Interviewer: How does the starting nanobody sit on its target, the response regulator MprA from the PVC group?

Target: MPRILIIDDDETIRNVFQRFLTGKGFDVSVAPDGRKGLRVLDDEQVDLVVTDIMMPETDGLEVVMAIRGKGTDIPVIAMSGGMHAMPMDFLPMAKKFGACKVLYKPIELEDLLAAVQEAL

Starting binder: QVQLQESGGGLVQAGGSLRLSCAASGRPVSSAIMGWYRQAPGKERELVATIFRSGSTGYADSVRGRFTIARDNAKNTVYLQMNSLNPEDTAVYYCNAIYMDFALKEASSYWGQGTQVTVSS

Designer: Its CDR2 loop meets the target's Asp59, Glu62 and Phe97, CDR3 covers Met54 and Phe90, and the framework rests against Met93 and Lys96. All structures and binding effects here are computed, not measured. Numbering is sequential, not by an antibody scheme. Mutations are always in the binder, and the residues they touch are the target's.

Interviewer: What about phenylalanine 52 to histidine, serine 56 to glycine and isoleucine 98 to valine?

Designer: Phe52 touches Leu61, Glu62, Met65 and Phe97, Ser56 hydrogen-bonds to Glu62, and Ile98 meets Phe90 and Met93. Predicted affinity rises, making this the working design. The pose shifts: His52 keeps those neighbors and hydrogen-bonds to Asp59, while Val98 meets Met88 and Met93. The new bond may help offset those lost to Glu62.

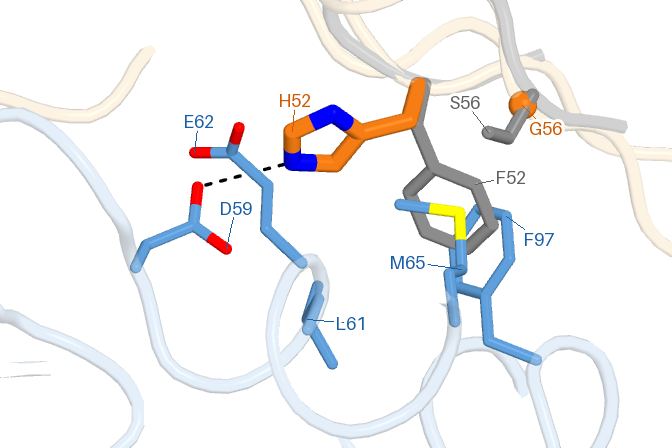
Phenylalanine 52 to histidine and serine 56 to glycine near target Asp59 and Glu62, old binder overlaid on the new pose, with old side chains gray, new orange and target blue. Only one of the repeated predictions is pictured each time, with dashes for its possible hydrogen bonds; the text counts only contacts that most of the models share.

Interviewer: Arginine 53 to lysine, valine 98 to leucine and methionine 100 to phenylalanine?

Designer: Arg53 forms salt bridges with Asp59 and Glu62, Val98 touches Met88 and Met93, and Met100 meets Met54 and Phe90. Computed binding goes down. Lys53 keeps only Asp59, Leu98 trades Met88 for Phe90, and Phe100 leaves Phe90. The bulkier pair may fit this hydrophobic patch poorly.

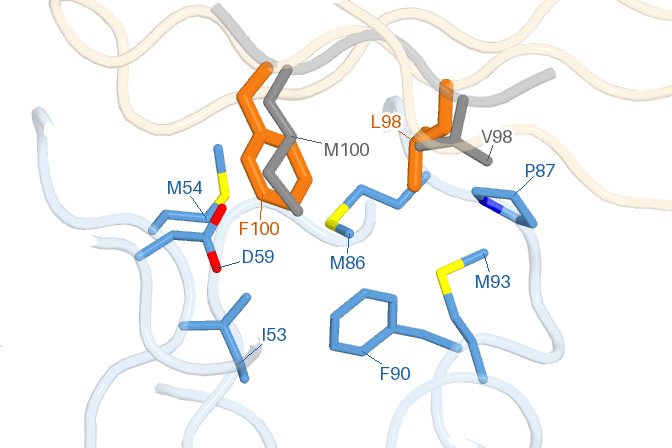
Methionine 100 to phenylalanine and valine 98 to leucine near target Met54 and Phe90.

Interviewer: Histidine 52 to phenylalanine, phenylalanine 102 to lysine and lysine 105 to glycine?

Designer: His52 bonds to Asp59, Phe102 covers Met54 through Pro56, and binder Lys105 pairs with Asp9 and Asp52. Predicted affinity falls sharply. No reliable pose emerges, perhaps because polar and hydrophobic anchors vanish together.

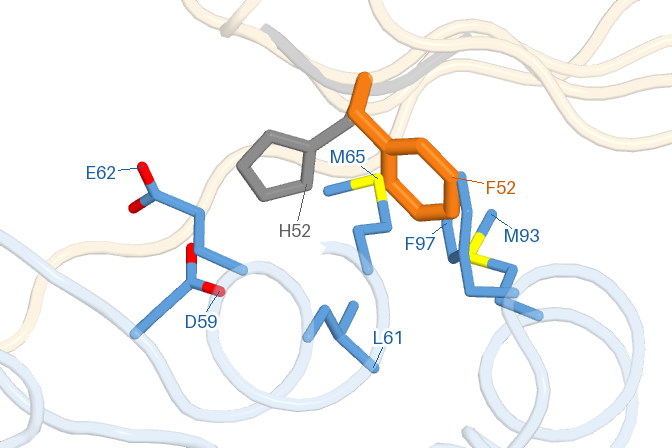
Histidine 52 to phenylalanine, overlaid on the earlier pose, near target Asp59.

Interviewer: Threonine 50 to isoleucine, phenylalanine 102 to leucine and alanine 107 to valine?

Designer: Thr50 touches Phe97, Phe102 covers Met54 through Pro56, and Ala107 grazes Met54, Met88 and Phe90. Computed binding is about level, so the working design stays. Ile50 adds Met93 and Val107 packs more firmly, but Leu102 loses Met55 and Pro56, and binder Lys105 loses Asp52. These changes plausibly cancel.

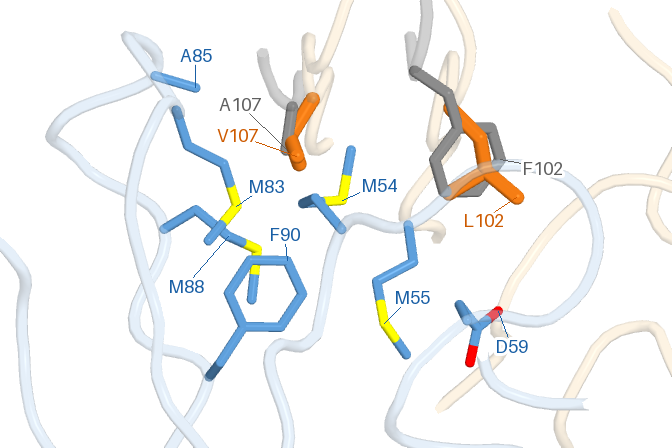
Phenylalanine 102 to leucine and alanine 107 to valine around target Met54.

Interviewer: Glutamate 106 to arginine, serine 108 to threonine and serine 109 to asparagine?

Designer: Glu106 brushes Met54, Ser108 has no lasting contact, and Ser109 touches Met88. The modelled interface improves, and all three carry forward. Contacts hardly change and don't explain the gain.

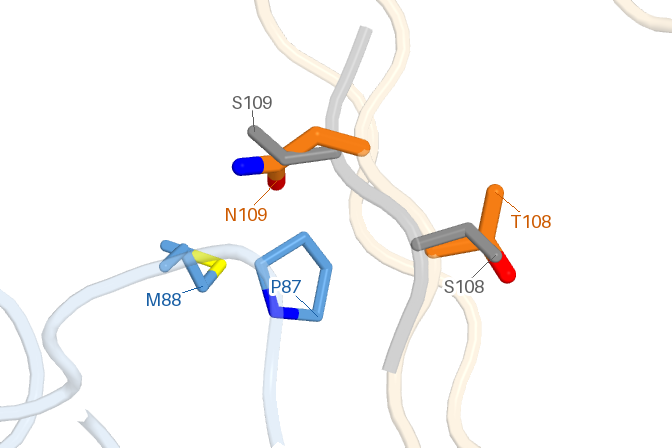
Serine 109 to asparagine and serine 108 to threonine near target Pro87 and Met88.

Interviewer: Histidine 52 to phenylalanine with threonine 108 to glutamate?

Designer: His52 bonds to Asp59, while Thr108 has no steady partner. This design is far less likely to bind, by the model, and its placement is uncertain. Phenylalanine cannot form that bond, which may matter in the shifted pose, though the added charge could contribute.

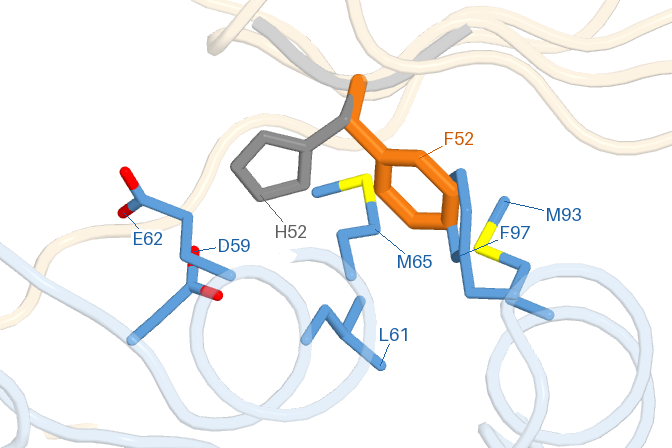
Histidine 52 to phenylalanine, overlaid on the earlier pose, beside target Asp59 and Phe97.

Interviewer: Threonine 50 to serine, isoleucine 51 to valine and asparagine 109 to serine?

Designer: Thr50 rests on Phe97, Ile51 grazes it, and Asn109 touches Met88. The combination is predicted to diminish binding. Ser109 leaves Met88, and binder Val98 loses Met88 and Met93, suggesting that the smaller side chains loosen the fit.

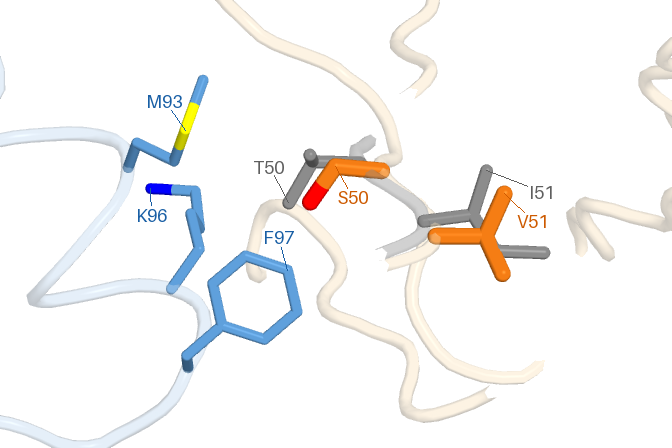
Threonine 50 to serine and isoleucine 51 to valine near target Phe97.

Interviewer: Arginine 53 to lysine with alanine 103 to proline?

Designer: Arg53 pairs with Asp59 and Glu62, and Ala103 makes no stable contact. Computed binding goes up, and both join the working design. Lys53 keeps only Asp59, binder Ala107 settles onto Met54, and binder Lys105 nears the target's like-charged Lys105. Pro103 has no steady partner either, but may stiffen CDR3 helpfully.

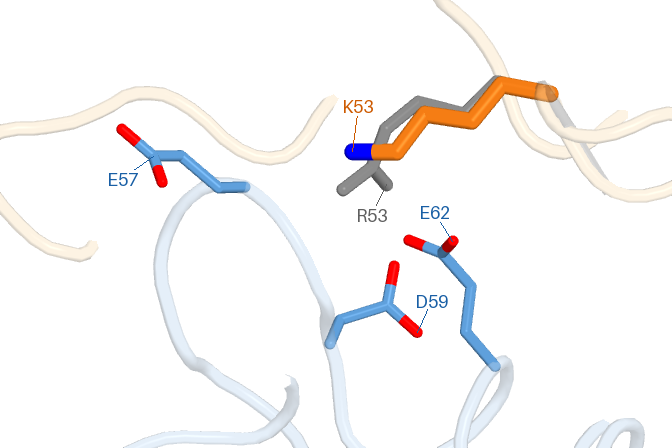
Arginine 53 to lysine beside target Asp59 and Glu62.

Interviewer: Glycine 58 to aspartate, phenylalanine 102 to tyrosine and alanine 107 to proline?

Designer: Gly58 skims Lys96 and Phe97, Phe102 covers Met54 through Pro56, and Ala107 touches Met54, Met88 and Phe90. Predicted affinity falls steeply, leaving no dependable pose. Polar groups near hydrophobic surfaces, or a constrained backbone, could be responsible.

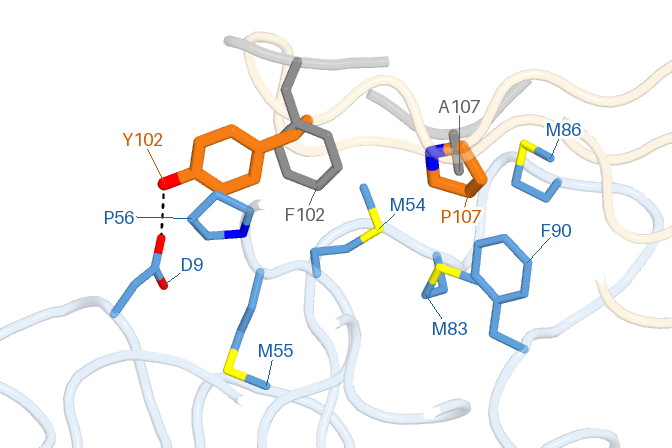
Phenylalanine 102 to tyrosine and alanine 107 to proline near target Met54 and Phe90.

Interviewer: Isoleucine 33 to phenylalanine, valine 98 to tyrosine and phenylalanine 102 to methionine?

Designer: Ile33 touches Met93, Val98 meets Met88, Phe90 and Met93, and Phe102 covers Met54 through Pro56. The modelled interface deteriorates greatly. Met102 keeps those partners and Phe33 gains some, but Tyr98 loses both methionines and binder Ala107 loses its packing. The new rings may crowd CDR3 away.

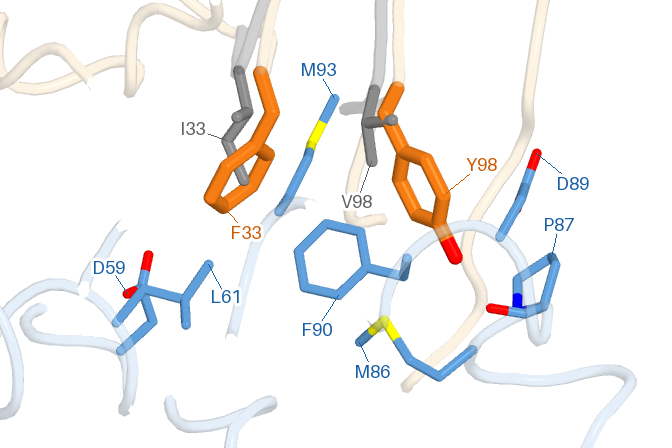
Valine 98 to tyrosine and isoleucine 33 to phenylalanine near target Phe90 and Met93.

Interviewer: Threonine 50 to serine with alanine 107 to valine?

Designer: Thr50 touches Phe97, and Ala107 meets Met54, Met88 and Phe90. Predicted affinity falls. Ser50 keeps Phe97 and Val107 adds Met86 and Pro87, so the contacts offer no clear explanation.

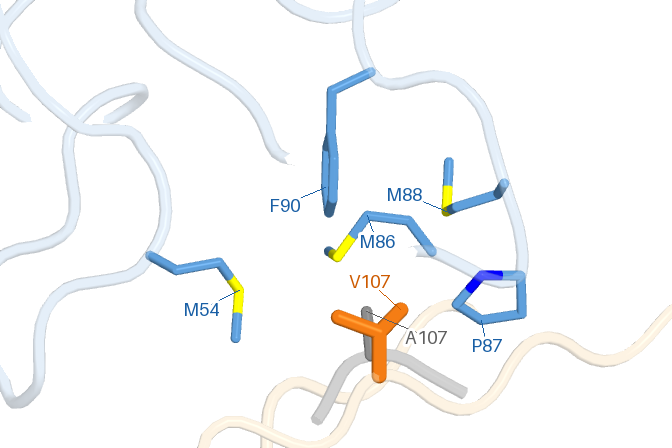
Alanine 107 to valine among target Met54, Met88 and Phe90.

Interviewer: Glycine 58 to phenylalanine with phenylalanine 102 to leucine?

Designer: Gly58 skims Lys96 and Phe97, and Phe102 covers Met54 through Pro56. Computed binding goes down sharply. Both replacements pack against those partners, but binder Leu47 loses Pro92 and Met93, and binder Thr50 loses Phe97. Bulk at 58 may prop this face open.

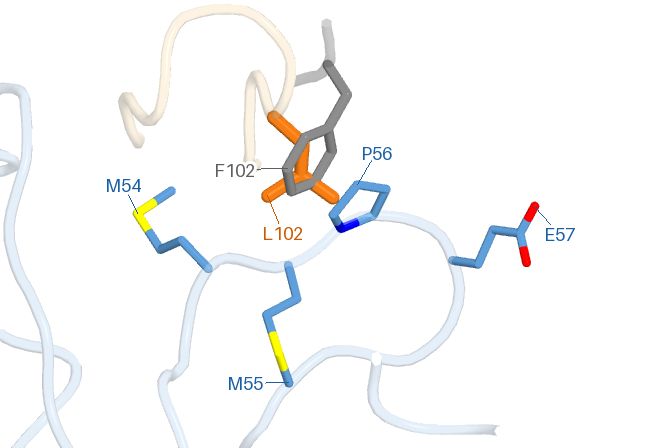
Phenylalanine 102 to leucine against target Met54, Met55 and Pro56.

Interviewer: Glycine 58 to histidine, asparagine 96 to tyrosine and valine 98 to isoleucine?

Designer: Gly58 skims Lys96 and Phe97, binder Asn96 brushes Met93, and Val98 meets Met88, Phe90 and Met93. These mutations are predicted to diminish binding greatly. His58 hydrogen-bonds to the target's Lys96 backbone and Tyr96 rests on Met93, but Ile98 retains only Phe90. Binder Leu47 again loses packing, suggesting crowding.

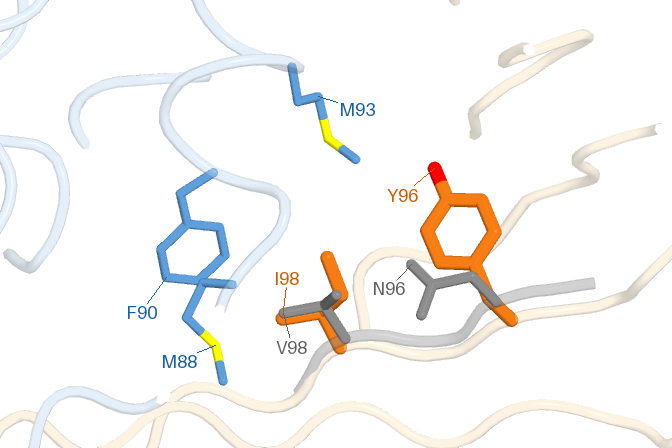
Valine 98 to isoleucine and asparagine 96 to tyrosine near target Phe90 and Met93.

Interviewer: Isoleucine 33 to leucine, threonine 50 to valine and serine 54 to tyrosine?

Designer: The originals touch Met93, Phe97 and Glu62, respectively. The modelled interface deteriorates markedly. Leu33 and Val50 gain hydrophobic neighbors, but the binder's Lys53 loses Asp59, Val98 loses Met93 and Ala107 loses Met54. The added packing seems to displace more useful contacts.

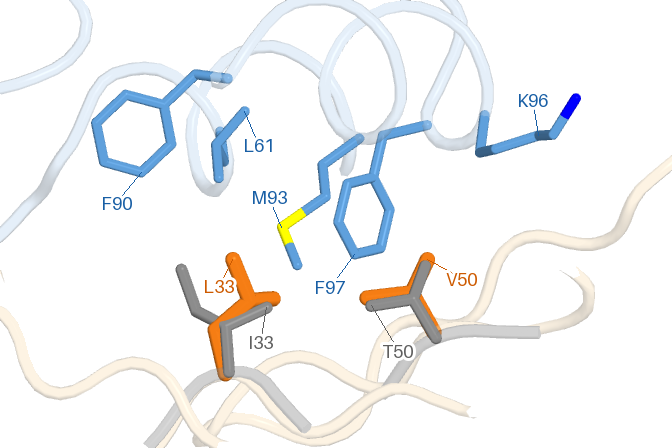
Isoleucine 33 to leucine and threonine 50 to valine near target Met93 and Phe97.

Interviewer: Glycine 56 to isoleucine, phenylalanine 102 to isoleucine and asparagine 109 to serine?

Designer: Gly56 grazes Met65 and Phe97, Phe102 covers Met54 through Pro56, and Asn109 touches Met88. By the model, this design is much less likely to bind. Ile56 rests on Met65 and Ile102 keeps its partners, but Ser109 loses Met88, binder Ser54 loses Glu62 and binder Ala107 loses Met54. Both loops may sit less snugly.

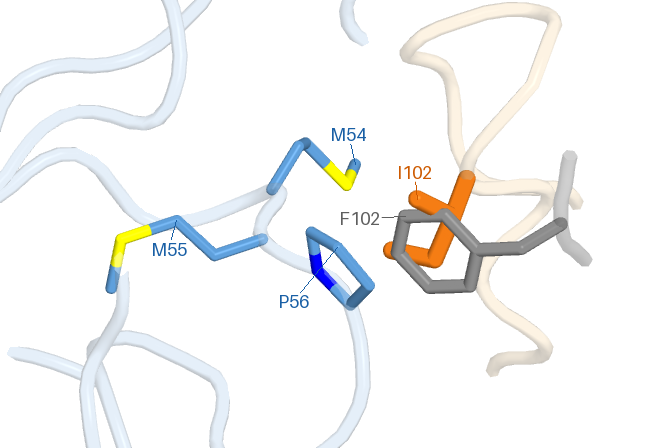
Phenylalanine 102 to isoleucine against target Met54, Met55 and Pro56.

Interviewer: Isoleucine 33 to phenylalanine, threonine 50 to isoleucine and methionine 100 to leucine?

Designer: Ile33 touches Met93, Thr50 touches Phe97, and Met100 spans Met54, Asp59 and Phe90. Predicted affinity falls a long way. Phe33 gains Leu61 as binder His52 loses it, Ile50 adds Met93, and Leu100 loses Asp59. Extra bulk may unsettle CDR2.

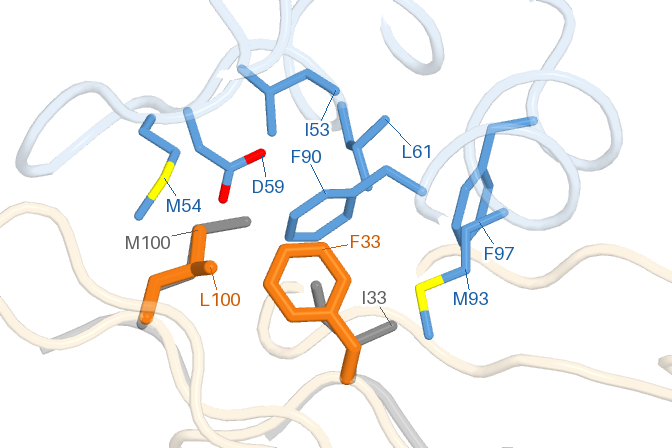
Methionine 100 to leucine and isoleucine 33 to phenylalanine near target Asp59, Leu61 and Phe90.

Interviewer: Which design comes out best?

Designer: The working design that gained Pro103, with a confidently modelled interface and predicted affinity far above the start.

Final binder: QVQLQESGGGLVQAGGSLRLSCAASGRPVSSAIMGWYRQAPGKERELVATIHKSGGTGYADSVRGRFTIARDNAKNTVYLQMNSLNPEDTAVYYCNAVYMDFPLKRATNYWGQGTQVTVSS

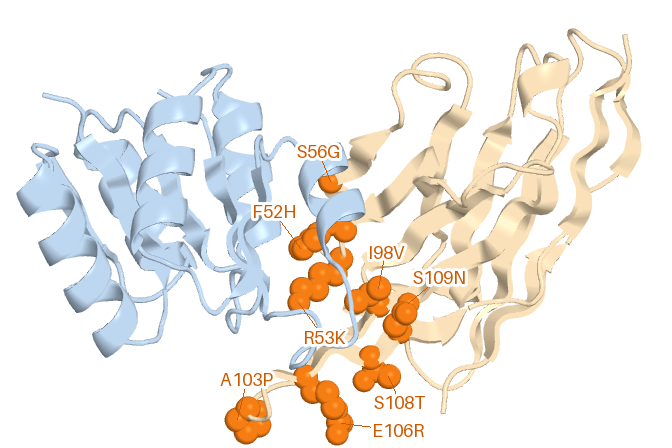
The final complex, target pale blue and binder pale orange, with side chains changed from the start as orange spheres.

Interviewer: What does this target want from a binder?

Designer: The predictions favor polar partners for its acids: binder His52 and Lys53 at target Asp59, and binder Lys105 at target Asp9 and Asp52. Its methionine-rich surface suits the binder's hydrophobic Ile33, Leu47, Val98, Met100 and Ala107, with Phe102 over target Met54 through Pro56. Binder Thr50 and Asn109 add packing against target Phe97 and Met88.

They disfavor enlarging the binder's Gly56, Gly58 or Val98, placing a ring at 33, returning phenylalanine to 52, or trimming 50 or 109 to serine. Because the mutations come in groups, each preference is an inference. Overall, the predictions favor preserving the fit across the whole interface over adding contacts at one spot.